Tuning a nanobody against a Bacteroidota lipocalin-like protein

The starting design is a nanobody that lays its CDR3 loop across several loops and a strand of its target, a lipocalin-like domain-containing protein from Bacteroidota. All structures and binding effects here are computed, not measured.

Target sequence: MALLVLSLVACESDDPSENPVAIRDKYLGQWNVTENTGINHPQFYQVNIVAGDADDEIVIEGLYNEVNSKVVALVSGTQLSIPNQNSAGISYVGSGTANADYSQIALSFTANDGSGPDQIEAVLVP

Starting nanobody: QVQLQESGGGLVQAGGSLRLSCAASGTISSINIMGWYRQAPGKERELVASITSDGRTNYADSVKGRFTISRDNAKNTVYLQMNSLKPEDTAVYYCAVQHRNERTGRLLINYWGQGTQVTVSS

Numbering is sequential along each chain, not an antibody scheme. In CDR3, Arg103 and Thr104 meet target Asp113 and Ile90, Arg106 and Leu107 follow the target loop from Tyr64 to Glu66, and Leu108 and Ile109 reach target Asn40 and Gln43. The nanobody's framework residues Arg45 and Trp112 rest against target Phe44.

Step 1. Serine 29 goes to phenylalanine in CDR1, threonine 52 to tyrosine in CDR2, and histidine 99 to aspartate and leucine 108 to arginine in CDR3. Of the old residues, only Leu108 has a steady partner, target Asn40. Predicted affinity decreases sharply, and no reliable bound structure emerges. Putting a charge at a packing position may be responsible, but the four effects cannot be separated.

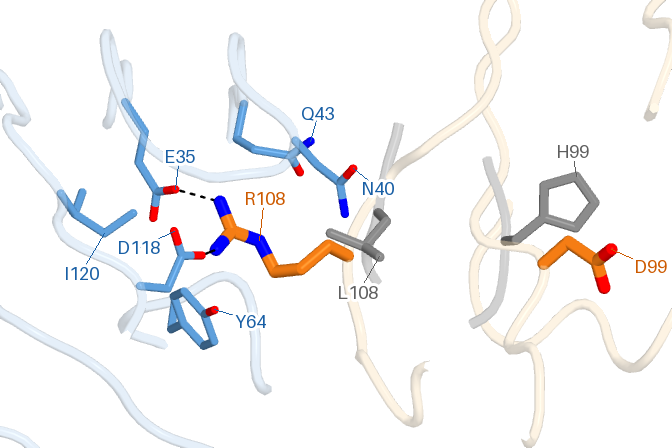
Leucine 108 to arginine and histidine 99 to aspartate, with old side chains gray, new ones orange, and target residues including Asn40, Gln43 and Tyr64 blue. Only one of the repeated predictions is pictured each time, with dashes for its possible hydrogen bonds; some don't hold up in repeat predictions, and the text doesn't count them.

Step 2. Isoleucine 109 changes to tyrosine. The isoleucine lies against target Gln43 and Phe44, and its backbone hydrogen bonds to Gln43. The variant scores far below the starting design, and its placement is uncertain. Tyrosine could make the same backbone bond, so the likelier problem is fitting its ring against this strand.

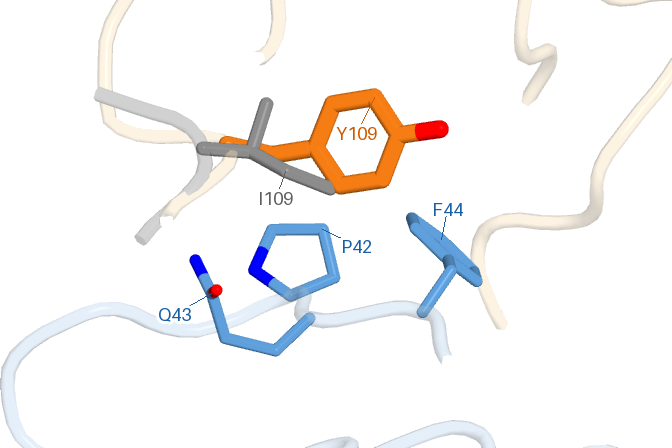
Isoleucine 109 to tyrosine, beside target Pro42, Gln43 and Phe44.

Step 3. Threonine 104, which sits against target Ile90, changes to isoleucine. Predicted affinity is much lower, with no dependable binding geometry. A hydrophobic neighbor might seem to suit isoleucine, but the substitution adds bulk and removes a hydroxyl, and either could matter.

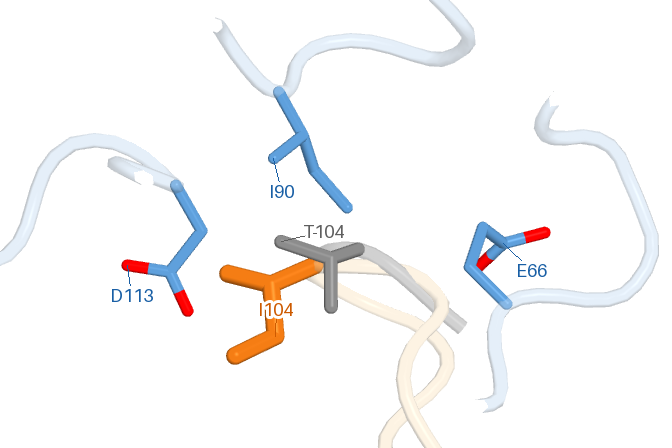
Threonine 104 to isoleucine, with target Glu66, Ile90 and Asp113.

Step 4. This step takes glutamine 98 to isoleucine, asparagine 101 to aspartate, leucine 108 to arginine and asparagine 110 to serine, all in CDR3. Leu108 contacts target Asn40, Asn101 grazes target Asp113, and the others have no steady partner. The result scores far below the start and cannot be placed reliably. Arg108 is a suspect shared with step 1, though neither step isolates it.

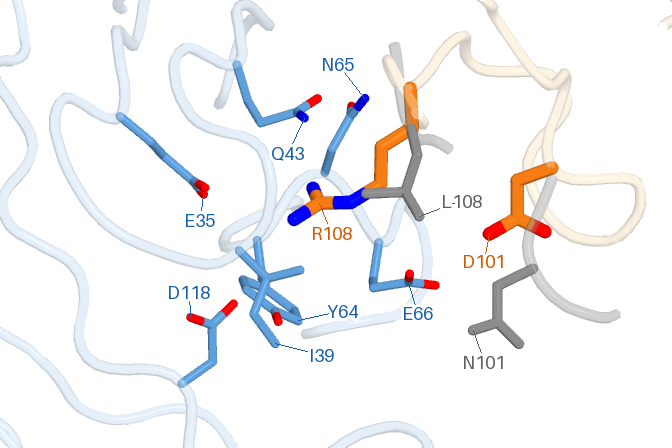
Leucine 108 to arginine and asparagine 101 to aspartate, with target residues including Glu35, Gln43 and Tyr64.

Step 5. Arginine 103 goes to lysine, arginine 106 to tryptophan, leucine 108 to threonine and isoleucine 109 to tyrosine. The arginines form salt bridges with target Asp113 and Glu35 respectively, and Arg106 also hydrogen bonds to target Tyr64 and Glu66. The other two cover target Asn40, Gln43 and Phe44. Predicted affinity decreases greatly, leaving no trustworthy contacts to inspect. Tyr109 is damaging alone, so this says little about the other three.

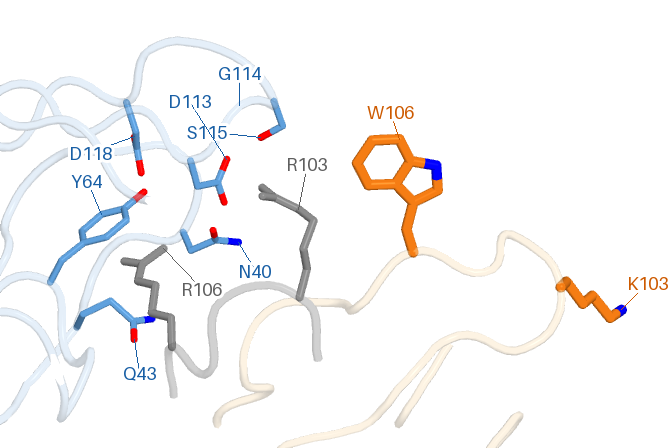
Arginine 106 to tryptophan and arginine 103 to lysine, overlaid on the earlier pose near target Tyr64, Asp113 and Asp118.

Step 6. Glutamine 98 goes to isoleucine, asparagine 101 to glutamate, leucine 107 to methionine and leucine 108 to tyrosine. Gln98 has no steady contact, Asn101 brushes target Asp113, Leu107 hydrogen bonds through its backbone to target Asn65, and Leu108 meets target Asn40. Predicted affinity is much higher, and all four carry forward in the best design so far. The new residues keep the same contacts, while Arg106 loses its salt bridge to target Glu35. The contacts therefore do not explain the gain, and no single substitution can take the credit.

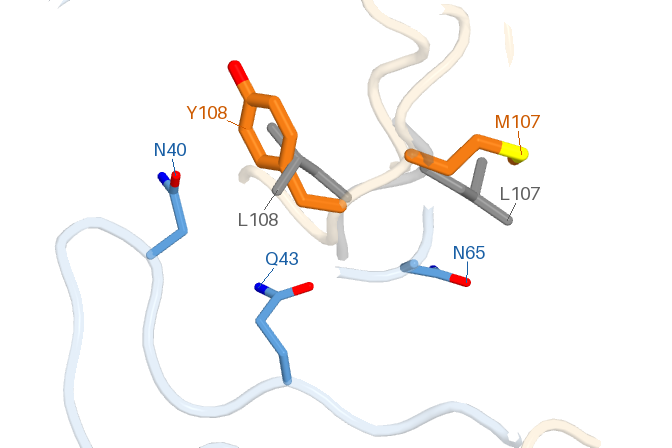
Leucine 107 to methionine and leucine 108 to tyrosine, with target Asn40, Gln43 and Asn65.

Step 7. Asparagine 110, which has no steady contact with the target, changes to threonine. Predicted affinity increases, and the substitution is kept. Thr110 has no steady partner either, and framework Glu44 loses a hydrogen bond to target Thr34. The benefit may be indirect, with the beta-branched threonine favoring an extended backbone at the end of CDR3.

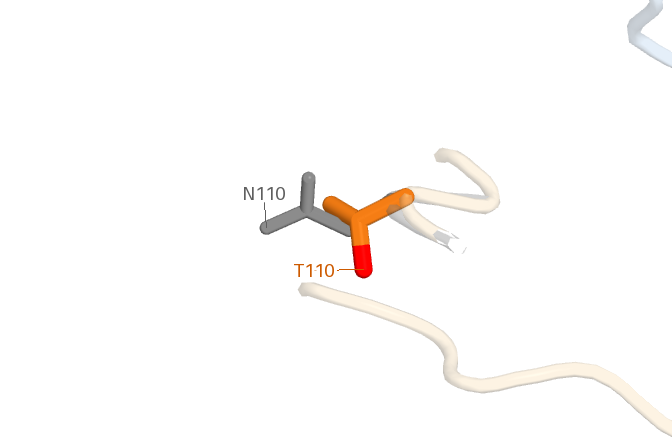
Asparagine 110 to threonine, with no target residue near enough to draw.

Step 8. Arginine 106 changes to valine. The arginine lies against target Tyr64 and hydrogen bonds to that residue's backbone, while its own backbone bonds to target Glu66. The variant scores far below the best design so far, without a well-defined complex. Valine is short and has no side-chain donor, so it probably cannot replace the hold on Tyr64.

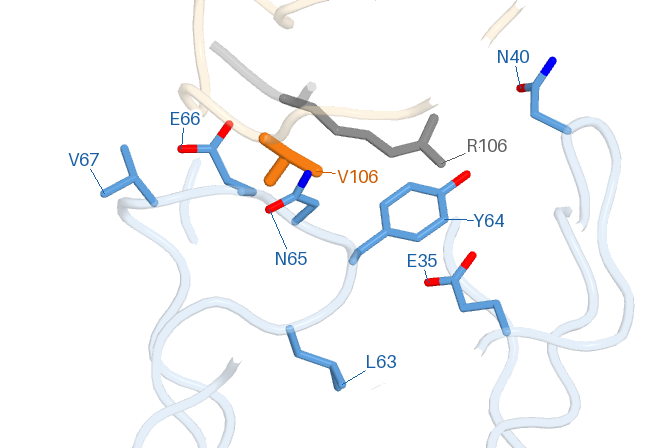
Arginine 106 to valine, overlaid on the earlier pose near target Glu35, Tyr64 and Glu66.

Step 9. Tyrosine 108, resting on target Asn40, changes to glutamine. Predicted affinity is far lower, and the binding mode becomes uncertain. Although two amides could hydrogen bond, this spot seems to need the nonpolar surface that leucine or a tyrosine ring supplies.

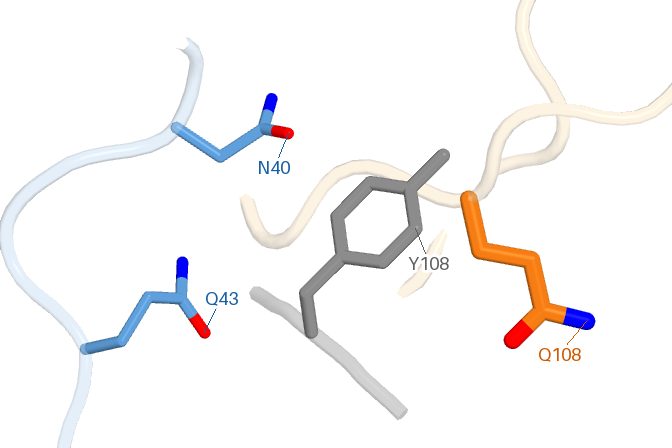
Tyrosine 108 to glutamine, overlaid on the earlier pose beside target Asn40 and Gln43.

Step 10. Threonine 104, still against target Ile90, changes to tyrosine. Predicted affinity decreases steeply, and no convincing pose is found. Tyrosine has a hydroxyl but carries it much farther out, so together with step 3 this suggests a site suited to a small side chain.

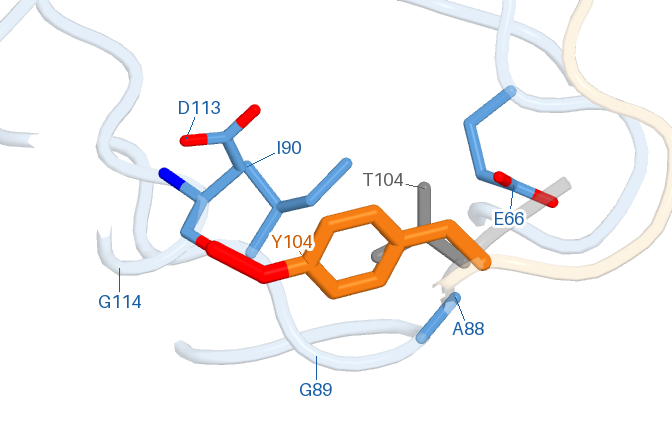
Threonine 104 to tyrosine, with target residues including Glu66, Ala88 and Ile90.

Step 11. Tyrosine 108, the partner of target Asn40, now changes to valine. Predicted affinity is essentially unchanged, so tyrosine stays. Valine also nestles against Asn40, though framework Trp112 loses a hydrogen bond to the backbone of target Pro42. The ring appears dispensable as long as the side chain offers nonpolar packing.

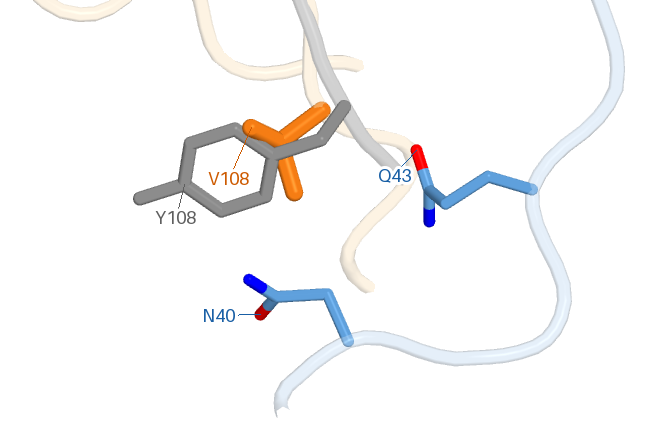
Tyrosine 108 to valine, beside target Asn40 and Gln43.

Step 12. Glycine 105 goes to arginine, arginine 106 to valine, tyrosine 108 to isoleucine and isoleucine 109 to leucine. Gly105 only skims target Glu66, Arg106 holds target Tyr64 and Glu66, and the other two contact target Asn40 and Gln43. This combination scores far below the best design so far, and its contacts cannot be read reliably. Given step 8, Val106 could account for the loss by itself.

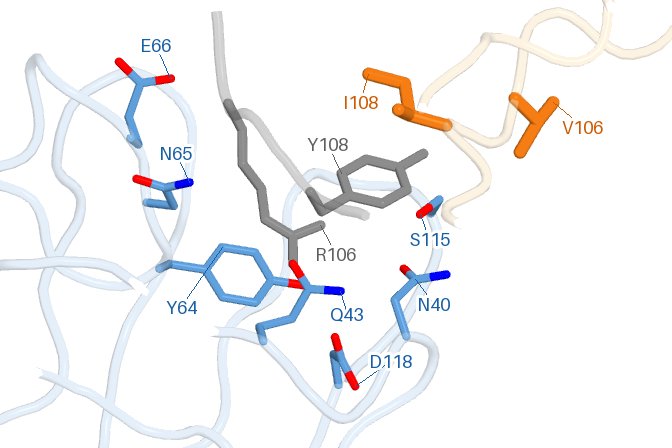
Arginine 106 to valine and tyrosine 108 to isoleucine, overlaid on the earlier pose near target Asn40, Gln43 and Tyr64.

Step 13. Glycine 105, in marginal contact with target Glu66, changes to alanine. The variant scores above the best design so far and replaces it. The Ala105 backbone hydrogen bonds to Glu66, and Arg106 now also leans on that residue, while Arg103 loses a hydrogen bond to the backbone of target Gly89. Alanine is less flexible than glycine, so it may steady the loop in a shape that fits Glu66.

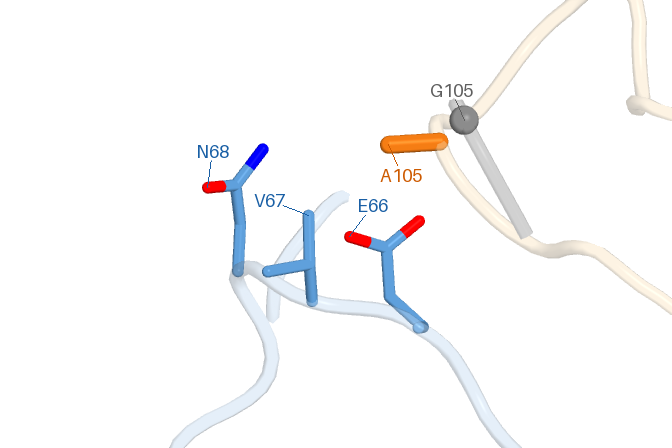
Glycine 105 to alanine, with target Glu66, Val67 and Asn68.

Step 14. Arginine 106, which both hydrogen bonds to and lies against target Tyr64 and Glu66, changes to tyrosine. Predicted affinity is much lower, with no clear bound arrangement. Since both valine and tyrosine fare poorly, the position probably depends on arginine's reach, hydrogen bond donors or charge more than on bulk.

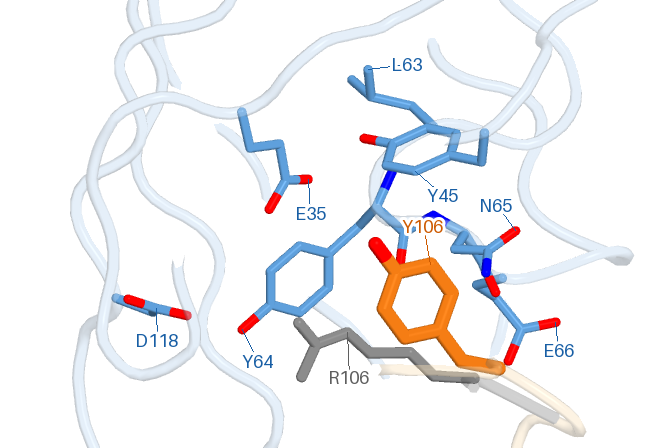
Arginine 106 to tyrosine, overlaid on the earlier pose near target Glu35, Tyr64 and Glu66.

Step 15. Threonine 104 changes to methionine. In the current design, the threonine hydrogen bonds to target Glu66 as well as touching target Ile90. A large decrease in predicted affinity follows, and the nanobody's position is unresolved. Methionine is flexible, but it is longer and lacks the hydroxyl, which again points to a need for a compact polar residue.

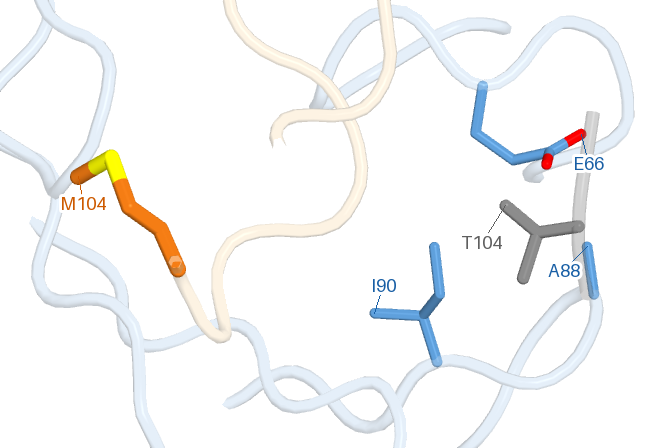
Threonine 104 to methionine, overlaid on the earlier pose near target Glu66, Ala88 and Ile90.

The best design overall comes from step 13 and carries Ile98, Glu101, Ala105, Met107, Tyr108 and Thr110. Its predicted affinity is much higher than the starting design's, and its interface is modelled with confidence.

Final nanobody: QVQLQESGGGLVQAGGSLRLSCAASGTISSINIMGWYRQAPGKERELVASITSDGRTNYADSVKGRFTISRDNAKNTVYLQMNSLKPEDTAVYYCAVIHREERTARMYITYWGQGTQVTVSS

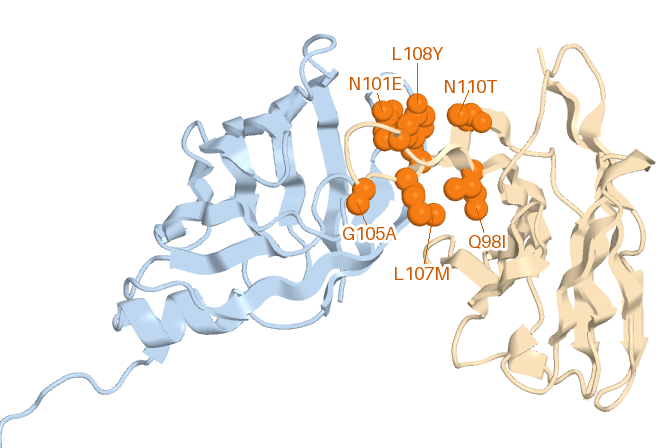
The final complex, with the target pale blue, the nanobody pale orange, and side chains that differ from the start as orange spheres.

The predictions favor a binder whose CDR3 backbone hydrogen bonds to target Glu66, Asn65 and Gln43, while framework Arg45 and Trp112 cover target Phe44. Along that loop, they favor threonine at 104 between target Glu66 and Ile90, arginine at 106 against target Tyr64, a nonpolar surface such as tyrosine's or valine's at 108 against target Asn40, and isoleucine over tyrosine at 109. Alanine at 105 and threonine at 110 each help, possibly by shaping the loop. Arg103 hydrogen bonds to the backbone of target Asp113 but is never varied alone. Ile98, Glu101 and Met107 are supported only as part of a group, and Glu101 sits near the like charge of Asp113. The predictions argue against enlarging 104, replacing Arg106, or putting glutamine, and possibly arginine, at 108.